# Designing a minibinder for a Roadblock/LC7 protein

The target is a Roadblock/LC7 domain-containing protein from Xanthomonadales.

Target sequence: MSANTVPFPVQSRQFGKYFEYSRYNEVVRAMHGMLAGIPDGQACVLSTLDGHHLAHAAAPMLDAPRLAAVSSSLANMAETLTRDLGQHGFVDMVVQTDGGIAVIQRVPRPGQQMVMLTATGHETNPGLLASLTRHCATTISTLCTPSRDR

Starting binder: SDALPELFLPKEPGAQPTPTAKRLAALVREMAEDDSLTADSVLARVRRVAAGDPRVRVRRDGDVVTITVLPAQ

Every structure and binding outcome here is a computational prediction, not a measurement.

## Trial 1

Problem: Does A3K+E6R gain or lose predicted affinity compared with the starting binder, our first working design?

Solution: It loses heavily. Binder A3 has no steady contact, while E6 lies against the like-charged target E20. Reversing that charge sounds helpful, yet the variant has no reliable pose, and the old contacts do not explain why. We keep the starting binder.

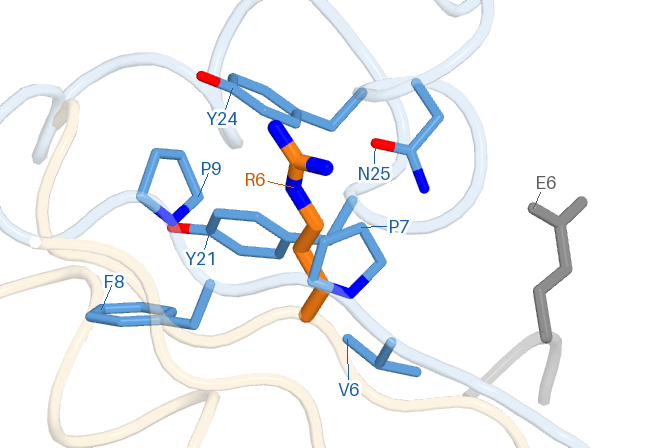
E6R laid onto the earlier pose near target V6, Y21 and Y24, with the old side chain gray, the new one orange and target residues blue. In every panel, a dashed line is a polar contact in that particular model; the text follows the consensus of the predictions, so the two can differ.

## Trial 2

Problem: Up, down or flat: where does predicted binding go after F8N+A32W?

Solution: Far down. Binder F8 packs against target N4 and V6, and A32 hydrogen-bonds to the backbone of target R13 or through its own. The variant cannot be placed confidently. Losing an aromatic ring or adding a bulky one could be responsible, and we keep neither change.

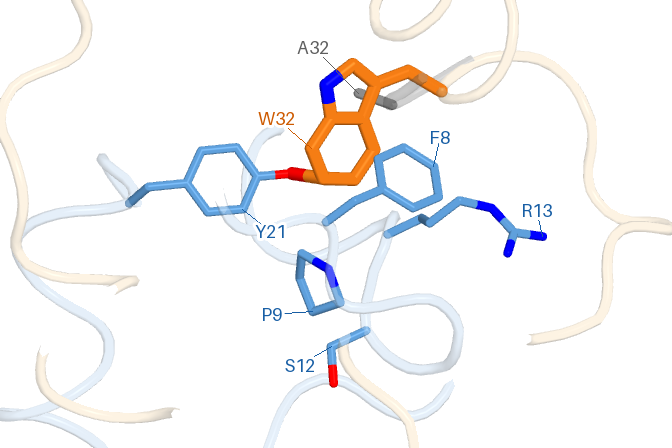
A32W with target F8, R13 and Y21.

## Trial 3

Problem: Is E6A+D63K+V69T predicted to bind better or worse than the working design?

Solution: Much worse. Binder D63 and V69 make backbone-to-backbone hydrogen bonds with target V10 and N4, at either end of a strand pairing. Although E6A removes the like charge beside target E20, no dependable pose emerges. The new side chains may unsettle the pairing, so the starting binder stays.

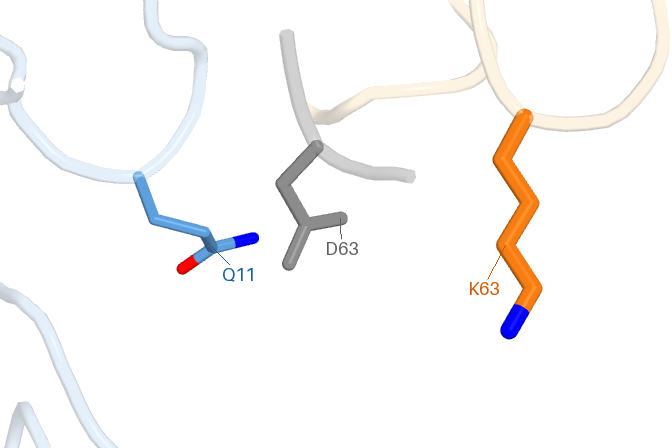
D63K laid onto the earlier pose beside target Q11.

## Trial 4

Problem: Is E6K+A32I+V69F expected to enhance or reduce affinity?

Solution: It is expected to enhance it. Binder K6 leaves target E20 and just brushes N4. I32 trades alanine's backbone hydrogen bond with target R13 for packing against K17 and Y21, while F69 preserves the backbone pairing with N4.

Elsewhere, binder M31 gains a backbone hydrogen bond with target R13, and D63 engages V10 more closely. Binder F8 lets go of target N4, and binder L37 of target F8. Less repulsion and more hydrophobic packing plausibly help, though no single mutation can take the credit. This becomes the working design.

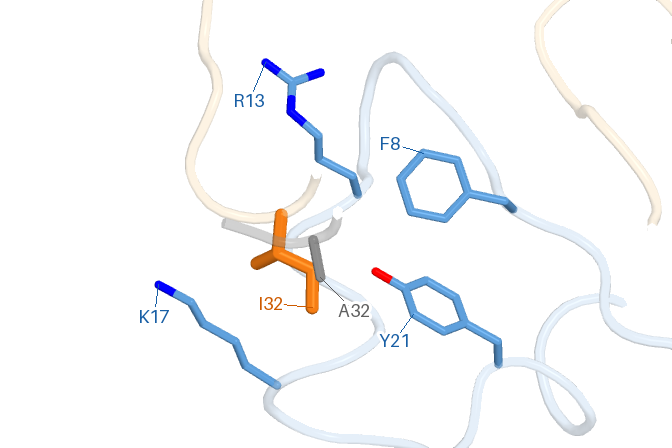
A32I with target F8, R13, K17 and Y21.

## Trial 5

Problem: Does E33K+D63T gain or lose modelled affinity?

Solution: It loses a great deal. Binder E33 forms a salt bridge with target K17, and D63 hydrogen-bonds to the backbone of target V10 and Q11. The variant's placement is uncertain. Lysine would face another positive charge, and threonine may not reproduce aspartate's bonds. Both are discarded.

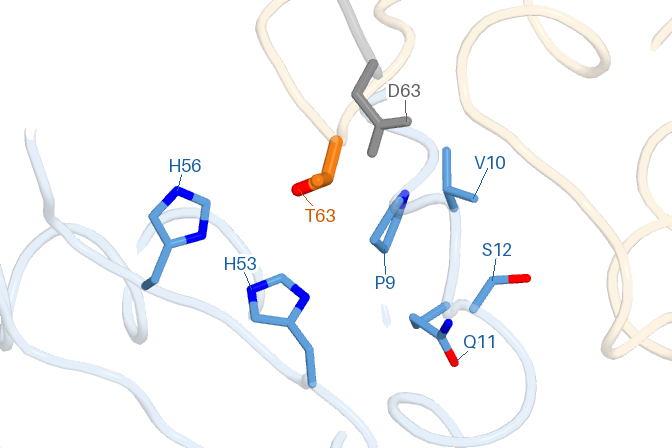
D63T with target V10, Q11 and S12.

## Trial 6

Problem: After L7T+T38M+F69N, is computed binding up, down or flat?

Solution: Sharply down. Binder L7 rests on target Y21, T38 only grazes V10, and F69 pairs with N4. No convincing complex forms. Threonine offers Y21 less nonpolar surface, and asparagine is a poor strand former, so either may contribute. The working design stands.

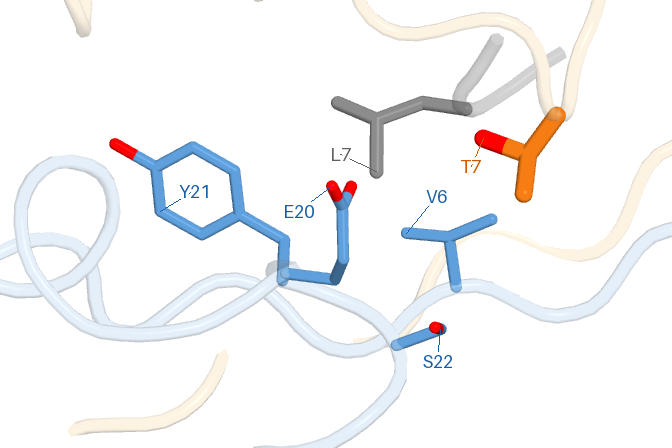
L7T with target V6, E20 and Y21.

## Trial 7

Problem: Does S36A+V42A leave predicted binding better or worse?

Solution: Better. Binder S36 only skims target R13, and A36 has no steady contact. In the second helix, V42 packs against target F8 and V10, which the smaller A42 scarcely reaches.

Meanwhile, binder L37 regains target F8, L7 picks up V6, and I32 adds a backbone hydrogen bond with Q14. Binder I32 loses target Y21, T66 loses P7, and D35 loses its salt bridge with R13. Smaller side chains may let their neighbours settle differently, but the two effects cannot be separated. Both mutations join the working design.

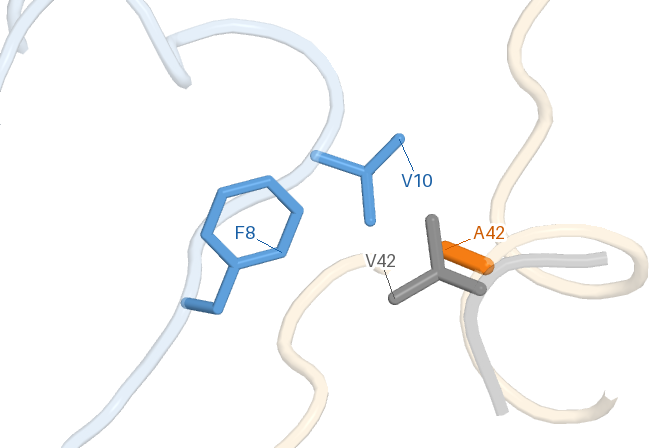
V42A with target F8 and V10.

## Trial 8

Problem: Should we expect L7I+D63S to enhance or reduce affinity?

Solution: We should expect a large reduction. Binder L7 now packs against target V6 and Y21, while D63 holds V10 and Q11. The variant has no trustworthy pose. Isoleucine branches closer to the backbone than leucine, and serine lacks aspartate's charge and reach, so either could spoil the fit. We keep neither.

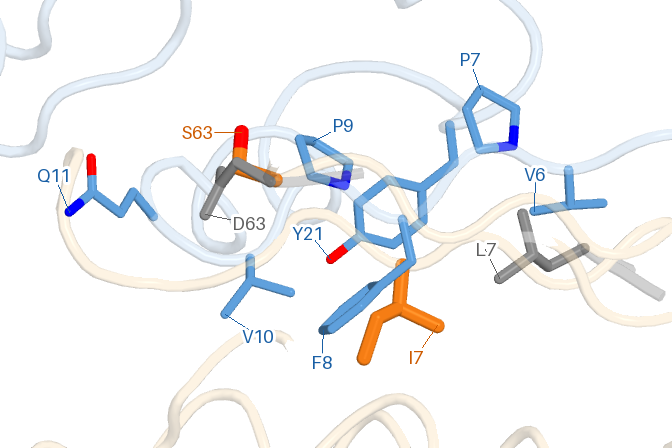
D63S and L7I laid onto the earlier pose near target V6, V10, Q11 and Y21.

## Trial 9

Problem: Is predicted affinity gained or lost with L37I+F69V?

Solution: Much is lost. Binder L37 nestles against target F8, V10 and R13, and F69 pairs with N4. The binding position becomes unclear. Valine makes that same pairing in the starting binder, so the cause may be a subtler side-chain effect at either site. The working design is unchanged.

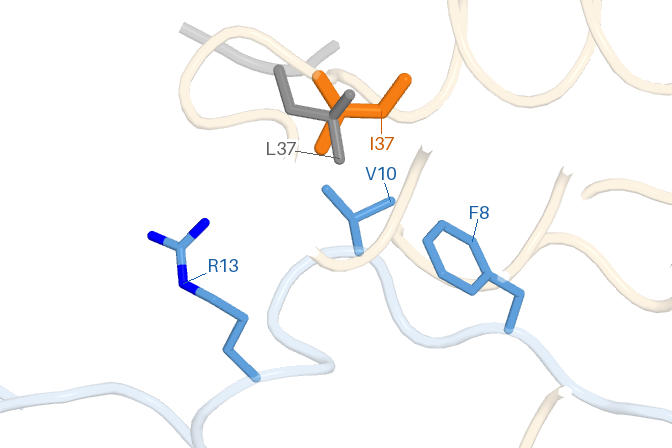
L37I with target F8, V10 and R13.

## Trial 10

Problem: Up, down or flat: what is predicted for K11H+D35W+L37H?

Solution: Down, by a wide margin. Binder K11 and D35 make only glancing contact with target N4 and R13, respectively, whereas L37 is well packed. No pose is convincing. A polar histidine may suit target F8 and V10 poorly, though the other mutations could also matter. All three are dropped.

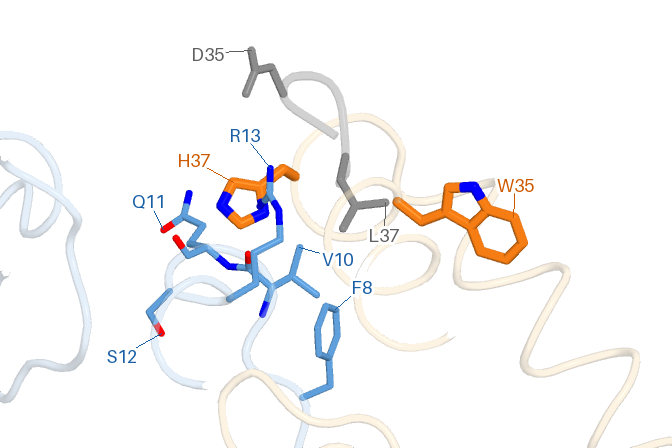
D35W and L37H laid onto the earlier pose near target F8, V10 and R13.

## Trial 11

Problem: Is modelled binding better or worse with D34K+A42Y+P71H?

Solution: Far worse. Binder D34 has a backbone hydrogen bond with target R13, A42 sits just off F8 and V10, and P71 packs against M1, S2 and A3. The variant finds no clear placement. Lysine could repel R13, tyrosine could crowd the interface, and histidine gives up proline's rigidity. None is kept.

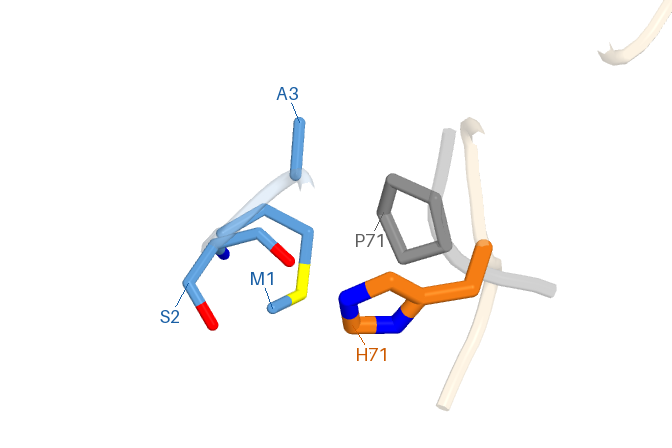
P71H with target M1, S2 and A3.

## Trial 12

Problem: Is K11N+M31Y expected to be affinity-enhancing or affinity-reducing?

Solution: Strongly reducing, according to the prediction. Binder K11 hardly meets target N4, but M31 packs against target F8 and has a backbone hydrogen bond with R13. The resulting pose is unreliable. A rigid tyrosine ring may not fit where flexible methionine does. We retain the working design.

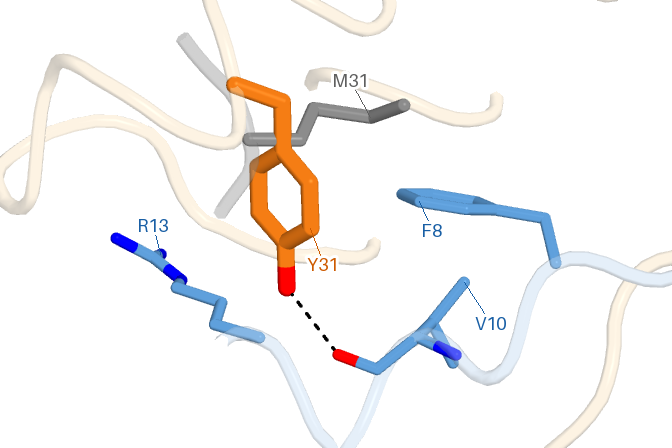
M31Y with target F8, V10 and R13.

## Trial 13

Problem: Does M31Y+T68Q gain or lose computed affinity?

Solution: It loses substantially. Besides replacing binder M31 against target F8, it replaces T68, which hydrogen-bonds to target T5. Again there is no credible pose. Two losses sharing M31Y cast suspicion on tyrosine, although it is never tested alone. Neither mutation goes forward.

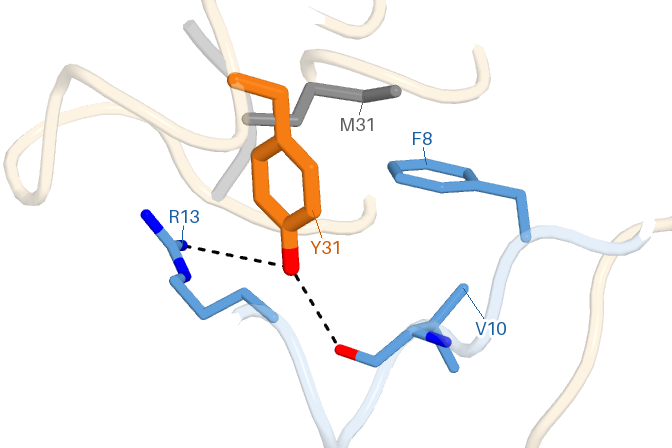
M31Y beside target F8, V10 and R13.

## Trial 14

Problem: Does L4Y+L7I send predicted binding up, down or nowhere?

Solution: Steeply down. Binder L4 has no lasting target contact, while L7 lies against target V6 and Y21. The complex cannot be modelled with confidence. Together with trials 6 and 8, this suggests that side chains branching near the backbone suit binder position 7 poorly. We keep both leucines.

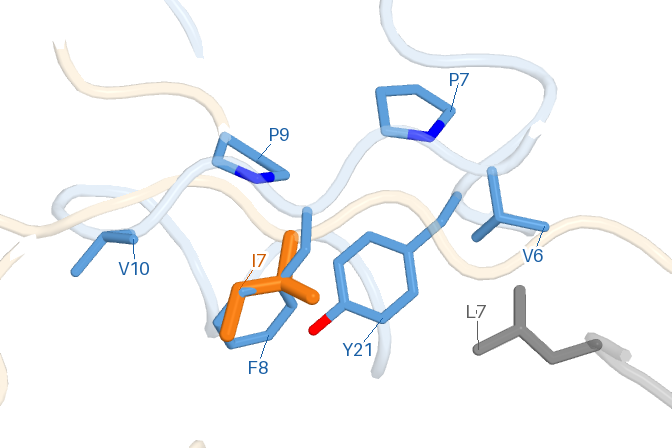
L7I laid onto the earlier pose near target V6 and Y21.

## Trial 15

Problem: Is K6R+V64I+F69V predicted to bind better or worse?

Solution: Much worse. In the working design, binder K6 now forms a salt bridge with target D149, whereas R6 forms one with E20. Binder I64 packs against target P7 and P9 just as valine does, and V69 retains the backbone pairing with N4. The changed salt bridge or the missing phenylalanine may matter, but such similar contacts do not explain so large a loss. The variant is set aside.

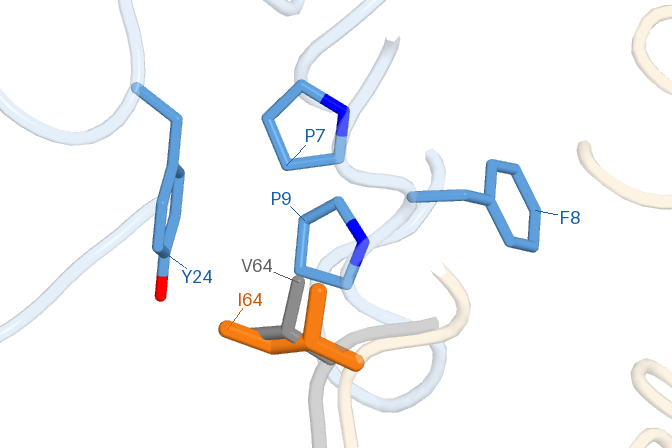
V64I with target P7, F8, P9 and Y24.

## Trial 16

Problem: Is P10F+V64G expected to enhance or reduce affinity?

Solution: It is expected to reduce it greatly. Binder P10 has no steady contact, while V64 packs against target P7 and P9. No well-defined pose remains. Glycine removes that packing side chain and may loosen the strand, and losing proline may loosen the loop. The working design stays.

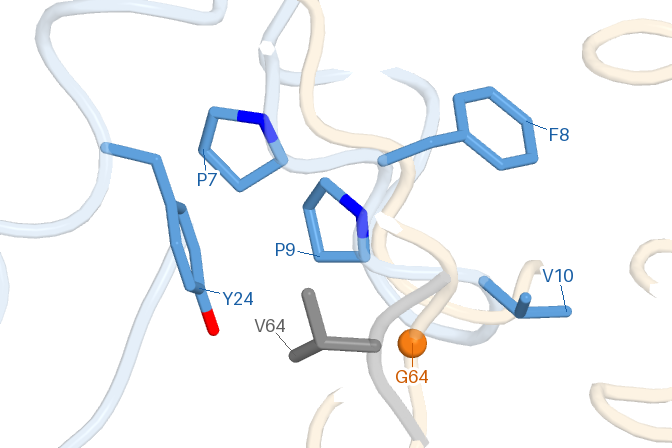
V64G laid onto the earlier pose near target P7, P9 and Y24.

## What this target wants

The best design comes from trial 7 and carries E6K+A32I+S36A+V42A+V69F. It is predicted to bind better than the starting binder, with a confidently modelled interface.

Final binder: SDALPKLFLPKEPGAQPTPTAKRLAALVREMIEDDALTADSALARVRRVAAGDPRVRVRRDGDVVTITFLPAQ

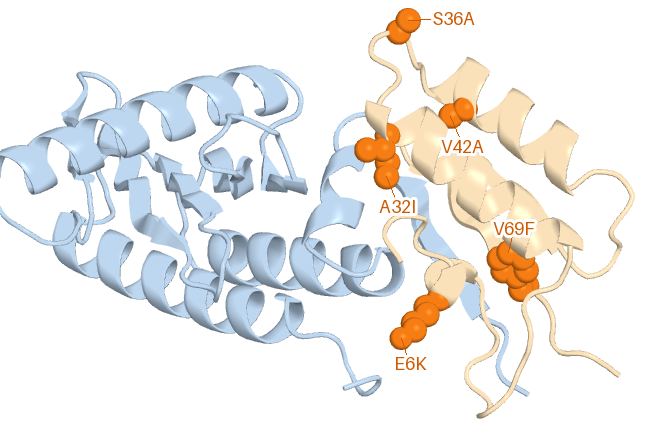
The whole final complex, with the target pale blue, the binder pale orange and side chains that differ from the start as orange spheres.

The predictions favor a binder strand that pairs with the target's N-terminal segment: binder D63, V65, I67 and F69 bond backbone to backbone with target V10, F8, V6 and N4, respectively. Along it, they favor aspartate at 63 for extra hydrogen bonds, valine at 64 against target P7 and P9, and threonine at 68 beside target T5. Just beyond, binder P71 covers the target's first residues.

They also favor nonpolar side chains around target V6, F8, V10 and Y21, supplied by binder L7, F8, V28, M31 and L37, with isoleucine at 32 against target R13 and K17. Small alanines suit binder positions 36 and 42. The favored charges are binder E33 opposite target K17 and binder K6 opposite target D149.

The predictions disfavor variants that replace binder L7, L37 or D63, put large rings at 31, 32 or 42, place lysine at 33 or 34, or strip the side chain from 64. Even conservative swaps accompany large predicted losses. Because every trial combines mutations, these preferences for individual positions remain inferences.